# Substitutions in a minibinder against a Rho termination factor N-terminal domain-containing protein

The target is the Rho termination factor N-terminal domain-containing protein of Marinilactibacillus psychrotolerans.

Target sequence: MEDKQYVAVEYFRDMEDENTEYDFGTIYPREGVDVPEERIQSLLTGKNRRNKKMIMEIKRLDPKLSKEEELEALKVDELKELAEQKEVEYDSKTTKPQLIKALLEAKE

Starting binder sequence: HSKLSKSEIRRLLRKYRRNARILRRMLNMEERLGKPAPQRKLQNTLRNIAVTLKQLRKVRGTRPLIRAAAKQAAKEAAADLEAAEAAEKNQ

Folding the sequences together gives this model.
């Protein structure tokens, strides 16, 4: 089964979770919180007091995967692109494991 | 608890706004033009947002600034969408 993840598309406070503030672009729900499916459907569909969709489903790797496992799921070309974004050096002889190790050591 | 200078706060807000614009643009493109967000770019953008928001939220007084940045990003992304729609029609 595909893991589901959501992102806040509006600013809101979640009164059912200690008035946690969600700004645009925040992963919903916050780490360590279980949210009832009814609440998720309310936020997805906009059937709430605001009549507005508050979160959106996104597809991504399982959030419980380690950073190393996330990097292993990428193709070599994708790893090289990420290395360039993070200013990590590599050359034509750099292997996938070497790229991953360098990316794990890079400053976030 | 955090000792962030005013210049560091401004830099984090600019980084958040830039990444929020990128995210909103990808969401707009998918919704309006049917162009799915590239997954690597989506993941990196969400990571950048999470890091910047975590740092900003440690500082008292930044929450209204975060919301203003998101509003500005949405405005900029709307302009980006209009440009993309014009380009599609000129093909």
């Amino acid at each position: 089964m595909e893991d589901k993840q959501y992102v806040a598309v509006e600013y809101f406070r979640d009164m059912e979770d200690e008035n946690t503030e969600y700004d645009f672009g925040t992963i919903y729900p916050r780490e360590g919180v279980d949210v009832p499916e009814e609440r998720i459907q309310s936020l997805l569909t906009g059937k709430n007091r605001r009549n507005k969709k508050m979160i959106m489903e996104i597809k991504r790797l399982d959030p419980k995967l380690s950073k190393e496992e996330e990097l292993e799921a990428l193709k070599v070309d994708e790893l090289k692109e990420l290395a360039e974004q993070k200013e990590v050096e590599y050359d034509s002889k750099t292997t996938k494991p070497q790229l991953i190790k360098a990316l794990l050591e890079a400053k976030e | 608890h955090s000792k962030l200078s005013k210049s560091e706060i401004r830099r984090l807000l600019r980084k958040y706004r830039r990444n929020a614009r990128i995210l909103r643009r990808m969401l707009n493109m998918e919704e309006r033009l049917g162009k799915p967000a590239p997954q690597r770019k989506l993941q990196n953008t969400l990571r950048n947002i999470a890091v910047t928001l975590k740092q900003l939220r440690k500082v008292r007084g930044t929450r209204p600034l975060i919301r203003a940045a998101a509003k500005q990003a949405a405005k900029e992304a709307a302009a980006d969408l209009e440009a993309a729609e014009a380009a599609e029609k000129n093909q």

All structures and binding changes described here are computational predictions, not experimental observations.

1. The starting binder is the first reference, and this variant makes three substitutions: Arg24→Gln in helix 1, and Leu42→Met and Gln43→Lys in helix 2. The original residues touch target Phe24, Ile58 and, faintly, Leu61, respectively. Computed binding is essentially unchanged, so the reference stays. Gln24 and Met42 keep those partners and Lys43 packs against target Leu61, but the loss of binder Arg47's salt bridge to target Glu70 may offset this.

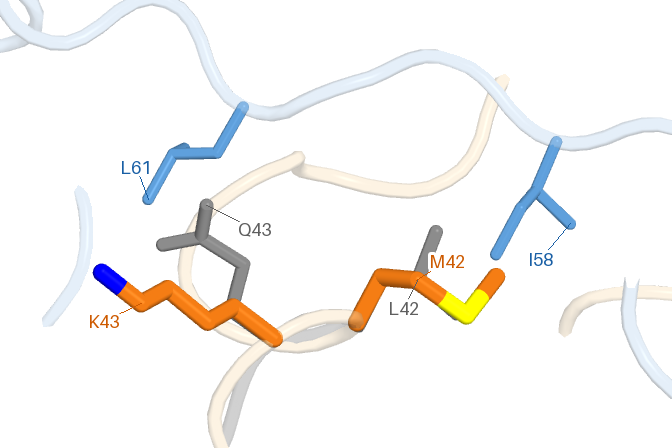
Gln43→Lys and Leu42→Met near target Ile58 and Leu61, with the old binder overlaid on the new pose, old side chains gray, new ones orange and target residues blue. The close-ups each come from a single predicted structure, whose polar contacts are dashed; a bond that most other predictions lack is treated as absent in the text.

2. Met29→Gly in helix 1 accompanies Arg40→Leu and Val51→Lys in helix 2, replacing residues without steady target contacts. Predicted binding holds level, and the reference stands. The binder shifts, with Leu40 against target Lys67, Glu70 and Leu71, while Gly29 and Lys51 make no lasting contact. Glycine's poor fit to helices could cancel a benefit elsewhere.

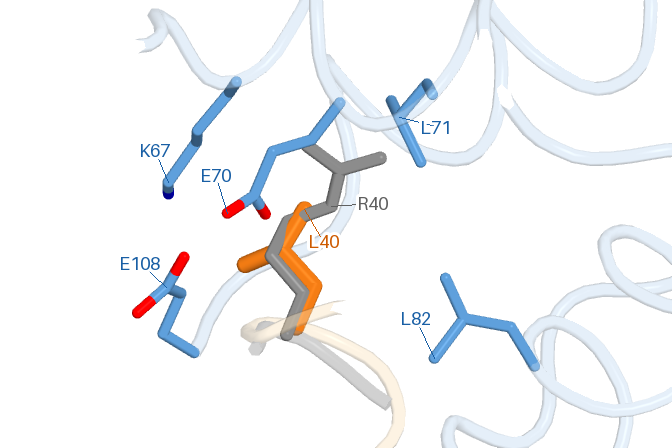
Arg40→Leu near target Lys67, Glu70 and Leu71, with the old binder overlaid.

3. Arg40→Leu now comes with Asn44→Ser in helix 2 and Ala70→His in helix 3. Arg40 and Asn44 lack steady partners, and Ala70 grazes target Phe24. The variant is predicted to bind better and becomes the reference. In a shifted pose, Leu40 packs against target Lys67 and Leu71, its backbone hydrogen-bonding to Glu70. His70 rests on target Phe24, and binder Arg18 and Asn19 reach target Glu84 and Gln85. The broader interface probably helps, but no single substitution can be credited.

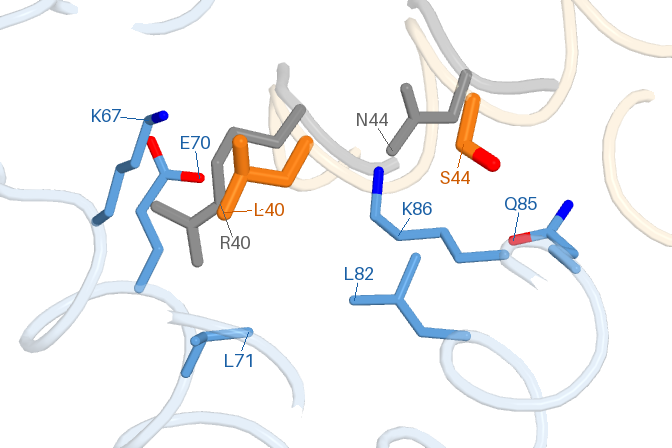
Arg40→Leu and Asn44→Ser near target Lys67, Glu70, Leu71, Leu82, Gln85 and Lys86, with the old binder overlaid.

4. Leu40→Ile alters the side chain lying against target Lys67 and Leu71. There is no appreciable predicted change, and leucine stays. Isoleucine preserves both contacts and the backbone hydrogen bond, suggesting that either hydrophobic shape fits.

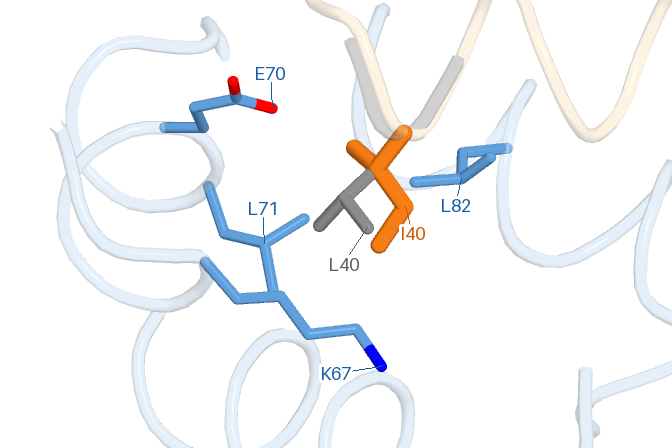
Leu40→Ile beside target Lys67, Glu70, Leu71 and Leu82.

5. Ala37→Pro changes a residue that brushes target Leu61 from the loop before binder helix 2. Computed binding goes down, and alanine is kept. Pro37 has no steady partner, binder Leu40 loses its backbone hydrogen bond, and salt bridges to target Glu84 and Glu87 disappear. A third consecutive proline may constrain the loop and misplace the neighboring helices.

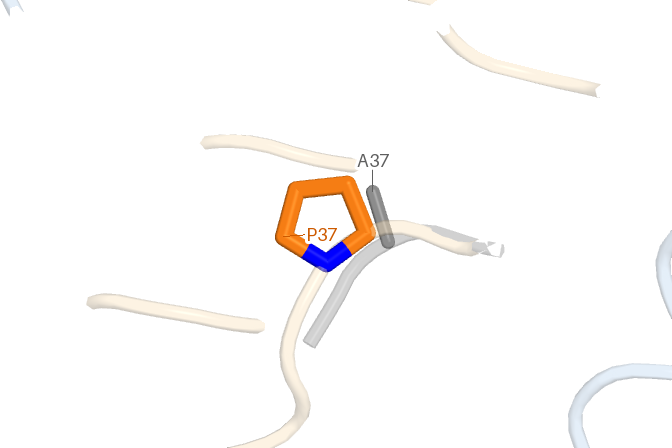
Ala37→Pro, with the old binder overlaid and no target residue near enough to draw.

6. Tyr16→Leu and Leu23→Asn in helix 1 join Pro38→Trp in the loop. Tyr16 hydrogen-bonds to the backbone of target Phe24, Leu23 packs on that residue, and Pro38 lightly touches target Leu61, Glu70 and Leu74. The result is a large predicted loss, and the variant is dropped. No reliable bound arrangement emerges. Removing a hydroxyl and a greasy contact at target Phe24 could be responsible, as could the added loop bulk.

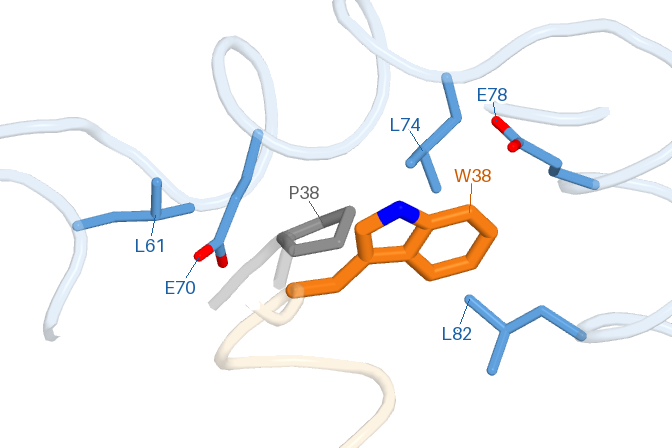
Pro38→Trp with target Leu61, Glu70, Leu74, Glu78 and Leu82.

7. Lys41→Tyr replaces a helix 2 residue that forms a salt bridge with target Glu81. Computed binding goes up, making this the reference. Tyrosine hydrogen-bonds to Glu81 and spreads across target Glu78, Leu82 and Gln85, while binder Ser44 gains a hydrogen bond to Gln85. The ring likely covers more of this target helix while retaining a polar link.

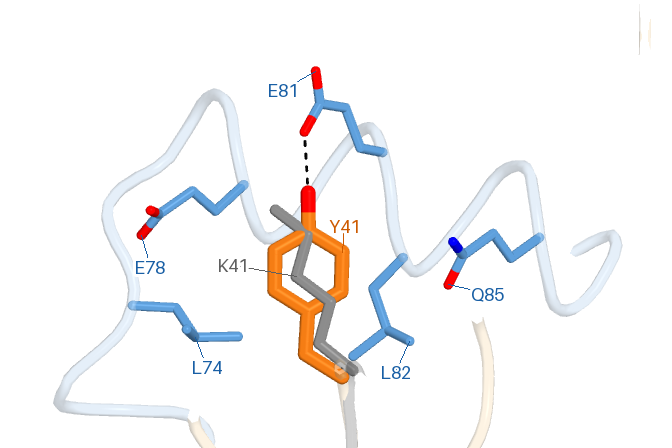
Lys41→Tyr among target Leu74, Glu78, Glu81, Leu82 and Gln85.

8. Ser44→Asp alters the helix 2 residue now hydrogen-bonded to target Gln85. This variant is predicted to bind worse, so serine remains. Aspartate lies against target Lys86 without forming a salt bridge, and binder positions 44 and 45 both lose their bonds to Gln85. A small, neutral hydroxyl seems to suit the site better.

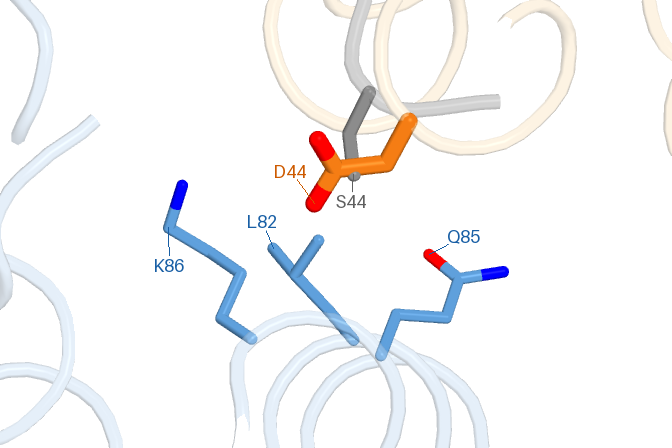
Ser44→Asp near target Leu82, Gln85 and Lys86.

9. Pro36→Ile changes a loop residue that packs against target Leu61. A predicted gain follows, and this variant becomes the reference. Isoleucine touches target Lys59 as well as Leu61, and binder Pro38 and Gln39 add contacts with target Glu70 and Arg60. Greater hydrophobic reach and a freer backbone may both help the loop settle.

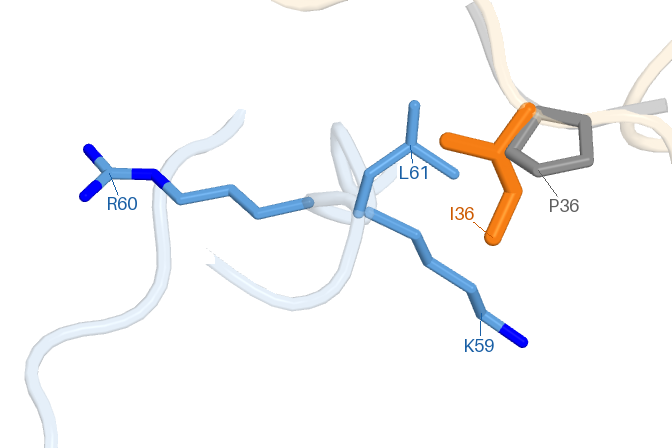
Pro36→Ile beside target Lys59, Arg60 and Leu61.

10. Arg18→Phe in helix 1 is combined with Tyr41→His and Asn48→Thr in helix 2. Arg18 forms a salt bridge with target Glu84, Tyr41 covers target Leu74, Glu78, Glu81 and Leu82, and Asn48 rests on target Gln85. Computed binding falls, and the reference stays. Phe18 packs against the target glutamates 81 and 84 but cannot pair with their charge, His41 misses Leu74, and Thr48 scarcely reaches Gln85. Any of these could contribute.

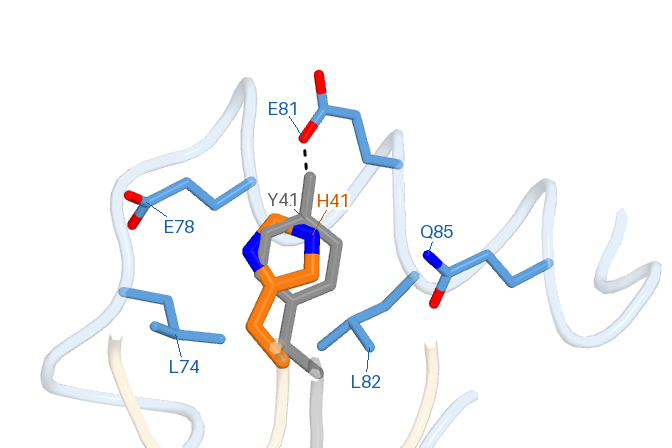
Tyr41→His among target Leu74, Glu78, Glu81, Leu82 and Gln85.

11. Glu30→Arg reverses the charge of a helix 1 residue lying against target Met56 and Lys59. The outcome is a predicted loss, so glutamate is retained. Arginine hydrogen-bonds to the backbone of target Glu57, but both it and binder Ile36 are out of contact with Lys59. Its length or positive charge may disturb packing beside that lysine.

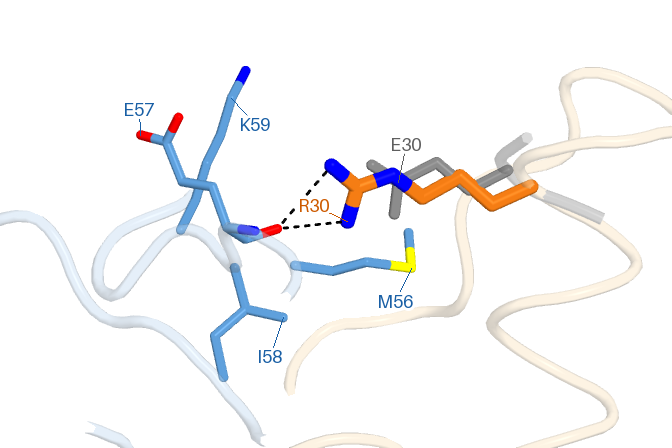
Glu30→Arg beside target Met56, Glu57, Ile58 and Lys59.

12. Glu30→Gln puts a neutral amide at the same site by target Met56 and Lys59. Computed binding is about the same, and the reference stands. Glutamine keeps the Lys59 contact and hydrogen-bonds to the target backbone at Glu57 and Lys59. Negative charge therefore appears dispensable here.

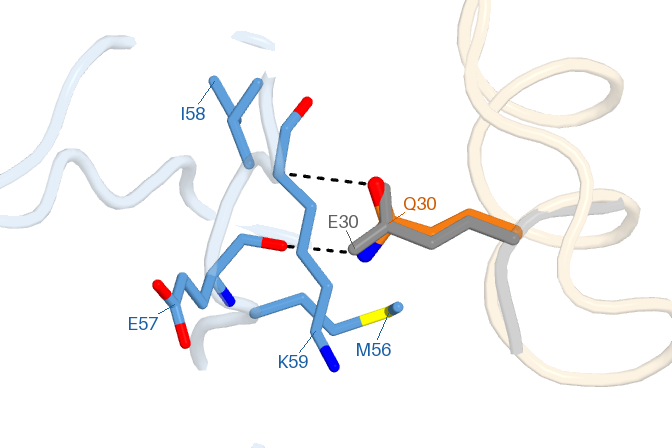
Glu30→Gln beside target Met56, Glu57, Ile58 and Lys59.

13. Arg24→Lys alters a helix 1 residue that packs on target Phe24 and hydrogen-bonds to the backbone of target Val9. Predicted binding is unchanged, and arginine stays. Lysine keeps only the packing, as glutamine did earlier, which suggests that the hydrogen bond adds little.

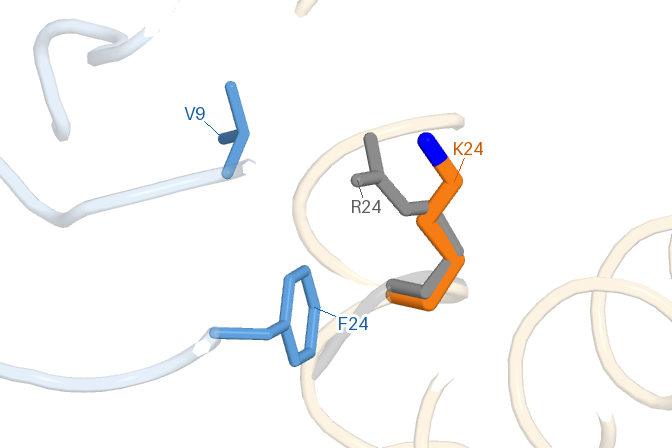
Arg24→Lys near target Val9 and Phe24.

14. Glu30→Arg is paired with Gln43→Leu and Arg57→His in helix 2. Glu30 touches target Met56 and Lys59, Gln43 hydrogen-bonds to target Gln5, and Arg57 forms a salt bridge with target Asp23. Computed binding drops sharply, and the variant is discarded. Arg30 again bonds to the target Glu57 backbone, Leu43 hardly touches Gln5, and His57 offers Asp23 only a hydrogen bond. The loss exceeds that from Arg30 alone, so one or both helix 2 substitutions probably add to it.

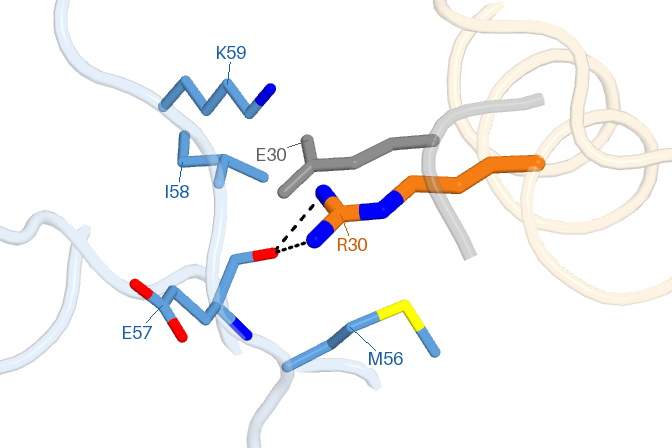
Glu30→Arg with target Met56, Glu57, Ile58 and Lys59.

15. Ala20→Trp enlarges a helix 1 residue that sits against target Phe24. The variant is predicted to bind far worse, and alanine remains. Tryptophan touches target Val9, Phe24 and Gly25, but binder Tyr16, Leu23 and Arg24 all lose their hold on Phe24. The bulky ring apparently wedges the surfaces apart.

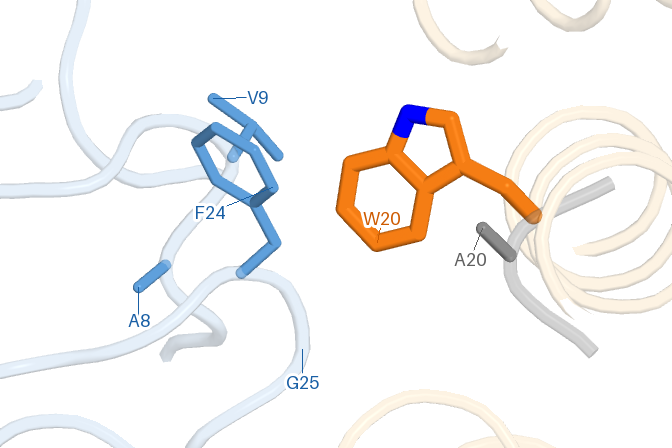
Ala20→Trp among target Ala8, Val9, Phe24 and Gly25.

16. Ile36→Phe replaces the loop residue resting on target Lys59 and Leu61. Computed binding holds steady, so isoleucine is kept. Phenylalanine adds a contact with target Arg60, and binder Ala37 gains a backbone hydrogen bond to target Leu61. The site seems to accept a larger hydrophobic group without rewarding it.

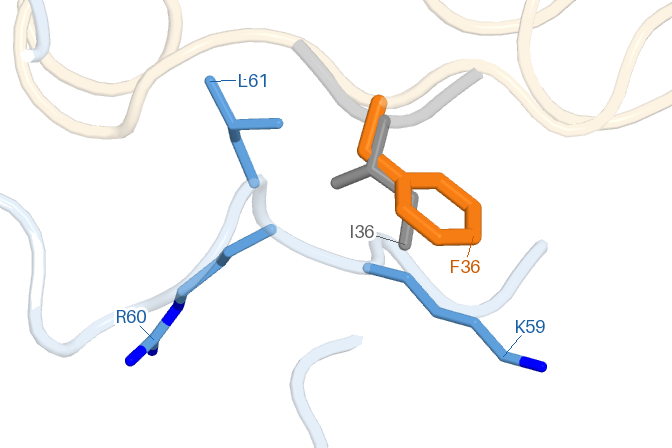
Ile36→Phe beside target Lys59, Arg60 and Leu61.

17. Asn19→Gln and Ala20→Val in helix 1 accompany Leu42→Ile in helix 2. Asn19 hydrogen-bonds to target Gln85, while Ala20 and Leu42 pack on target Phe24 and Ile58. Computed binding goes down, leaving the reference in place. Val20 and Ile42 keep their partners, but Gln19 has no steady contact. The missing bond may matter, as may the two beta-branched side chains, which suit helices less well.

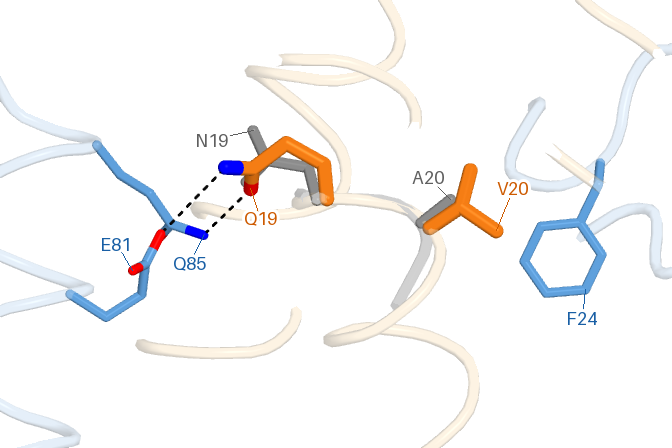
Ala20→Val and Asn19→Gln near target Phe24, Glu81 and Gln85.

The best design is variant 9, which carries Pro36→Ile, Arg40→Leu, Lys41→Tyr, Asn44→Ser and Ala70→His. It is predicted to bind far better than the starting binder, with a confidently modelled interface.

Final binder sequence: HSKLSKSEIRRLLRKYRRNARILRRMLNMEERLGKIAPQLYLQSTLRNIAVTLKQLRKVRGTRPLIRAAHKQAAKEAAADLEAAEAAEKNQ

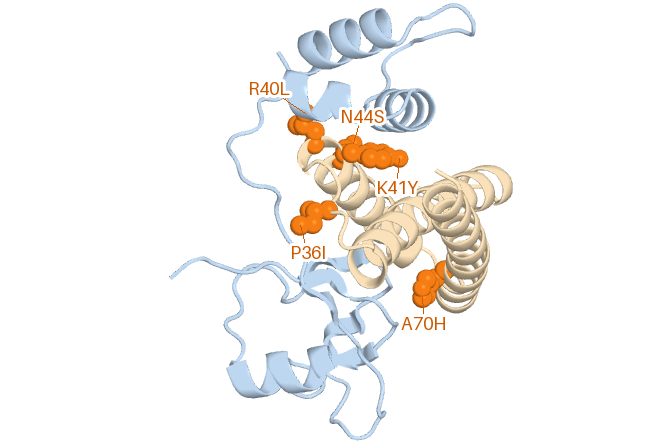
The final complex, with the target pale blue, the binder pale orange and side chains that differ from the start as orange spheres.

The predictions favor a binder that closely surrounds target Phe24, with a small alanine at position 20 flanked by Tyr16, Leu23, Arg24, Leu27 and His70. Along the target's helices, they favor leucine or isoleucine at binder position 40 against Lys67 and Leu71, and tyrosine at 41 across Leu74, Glu78, Glu81 and Leu82. Binder Ser44, Thr45 and Asn19 supply neutral hydrogen bonds to target Gln85. Near target Lys59 and Leu61, the preference is for isoleucine or phenylalanine at binder position 36 and glutamate or glutamine at 30. Binder Arg18 and Arg57 pair with target Glu84 and Asp23, although their individual worth is untested.

The predictions disfavor tryptophan at binder position 20, arginine at 30, proline at 37 and aspartate at 44. More generally, they discourage substitutions that gain a local contact while pulling neighboring residues off the target.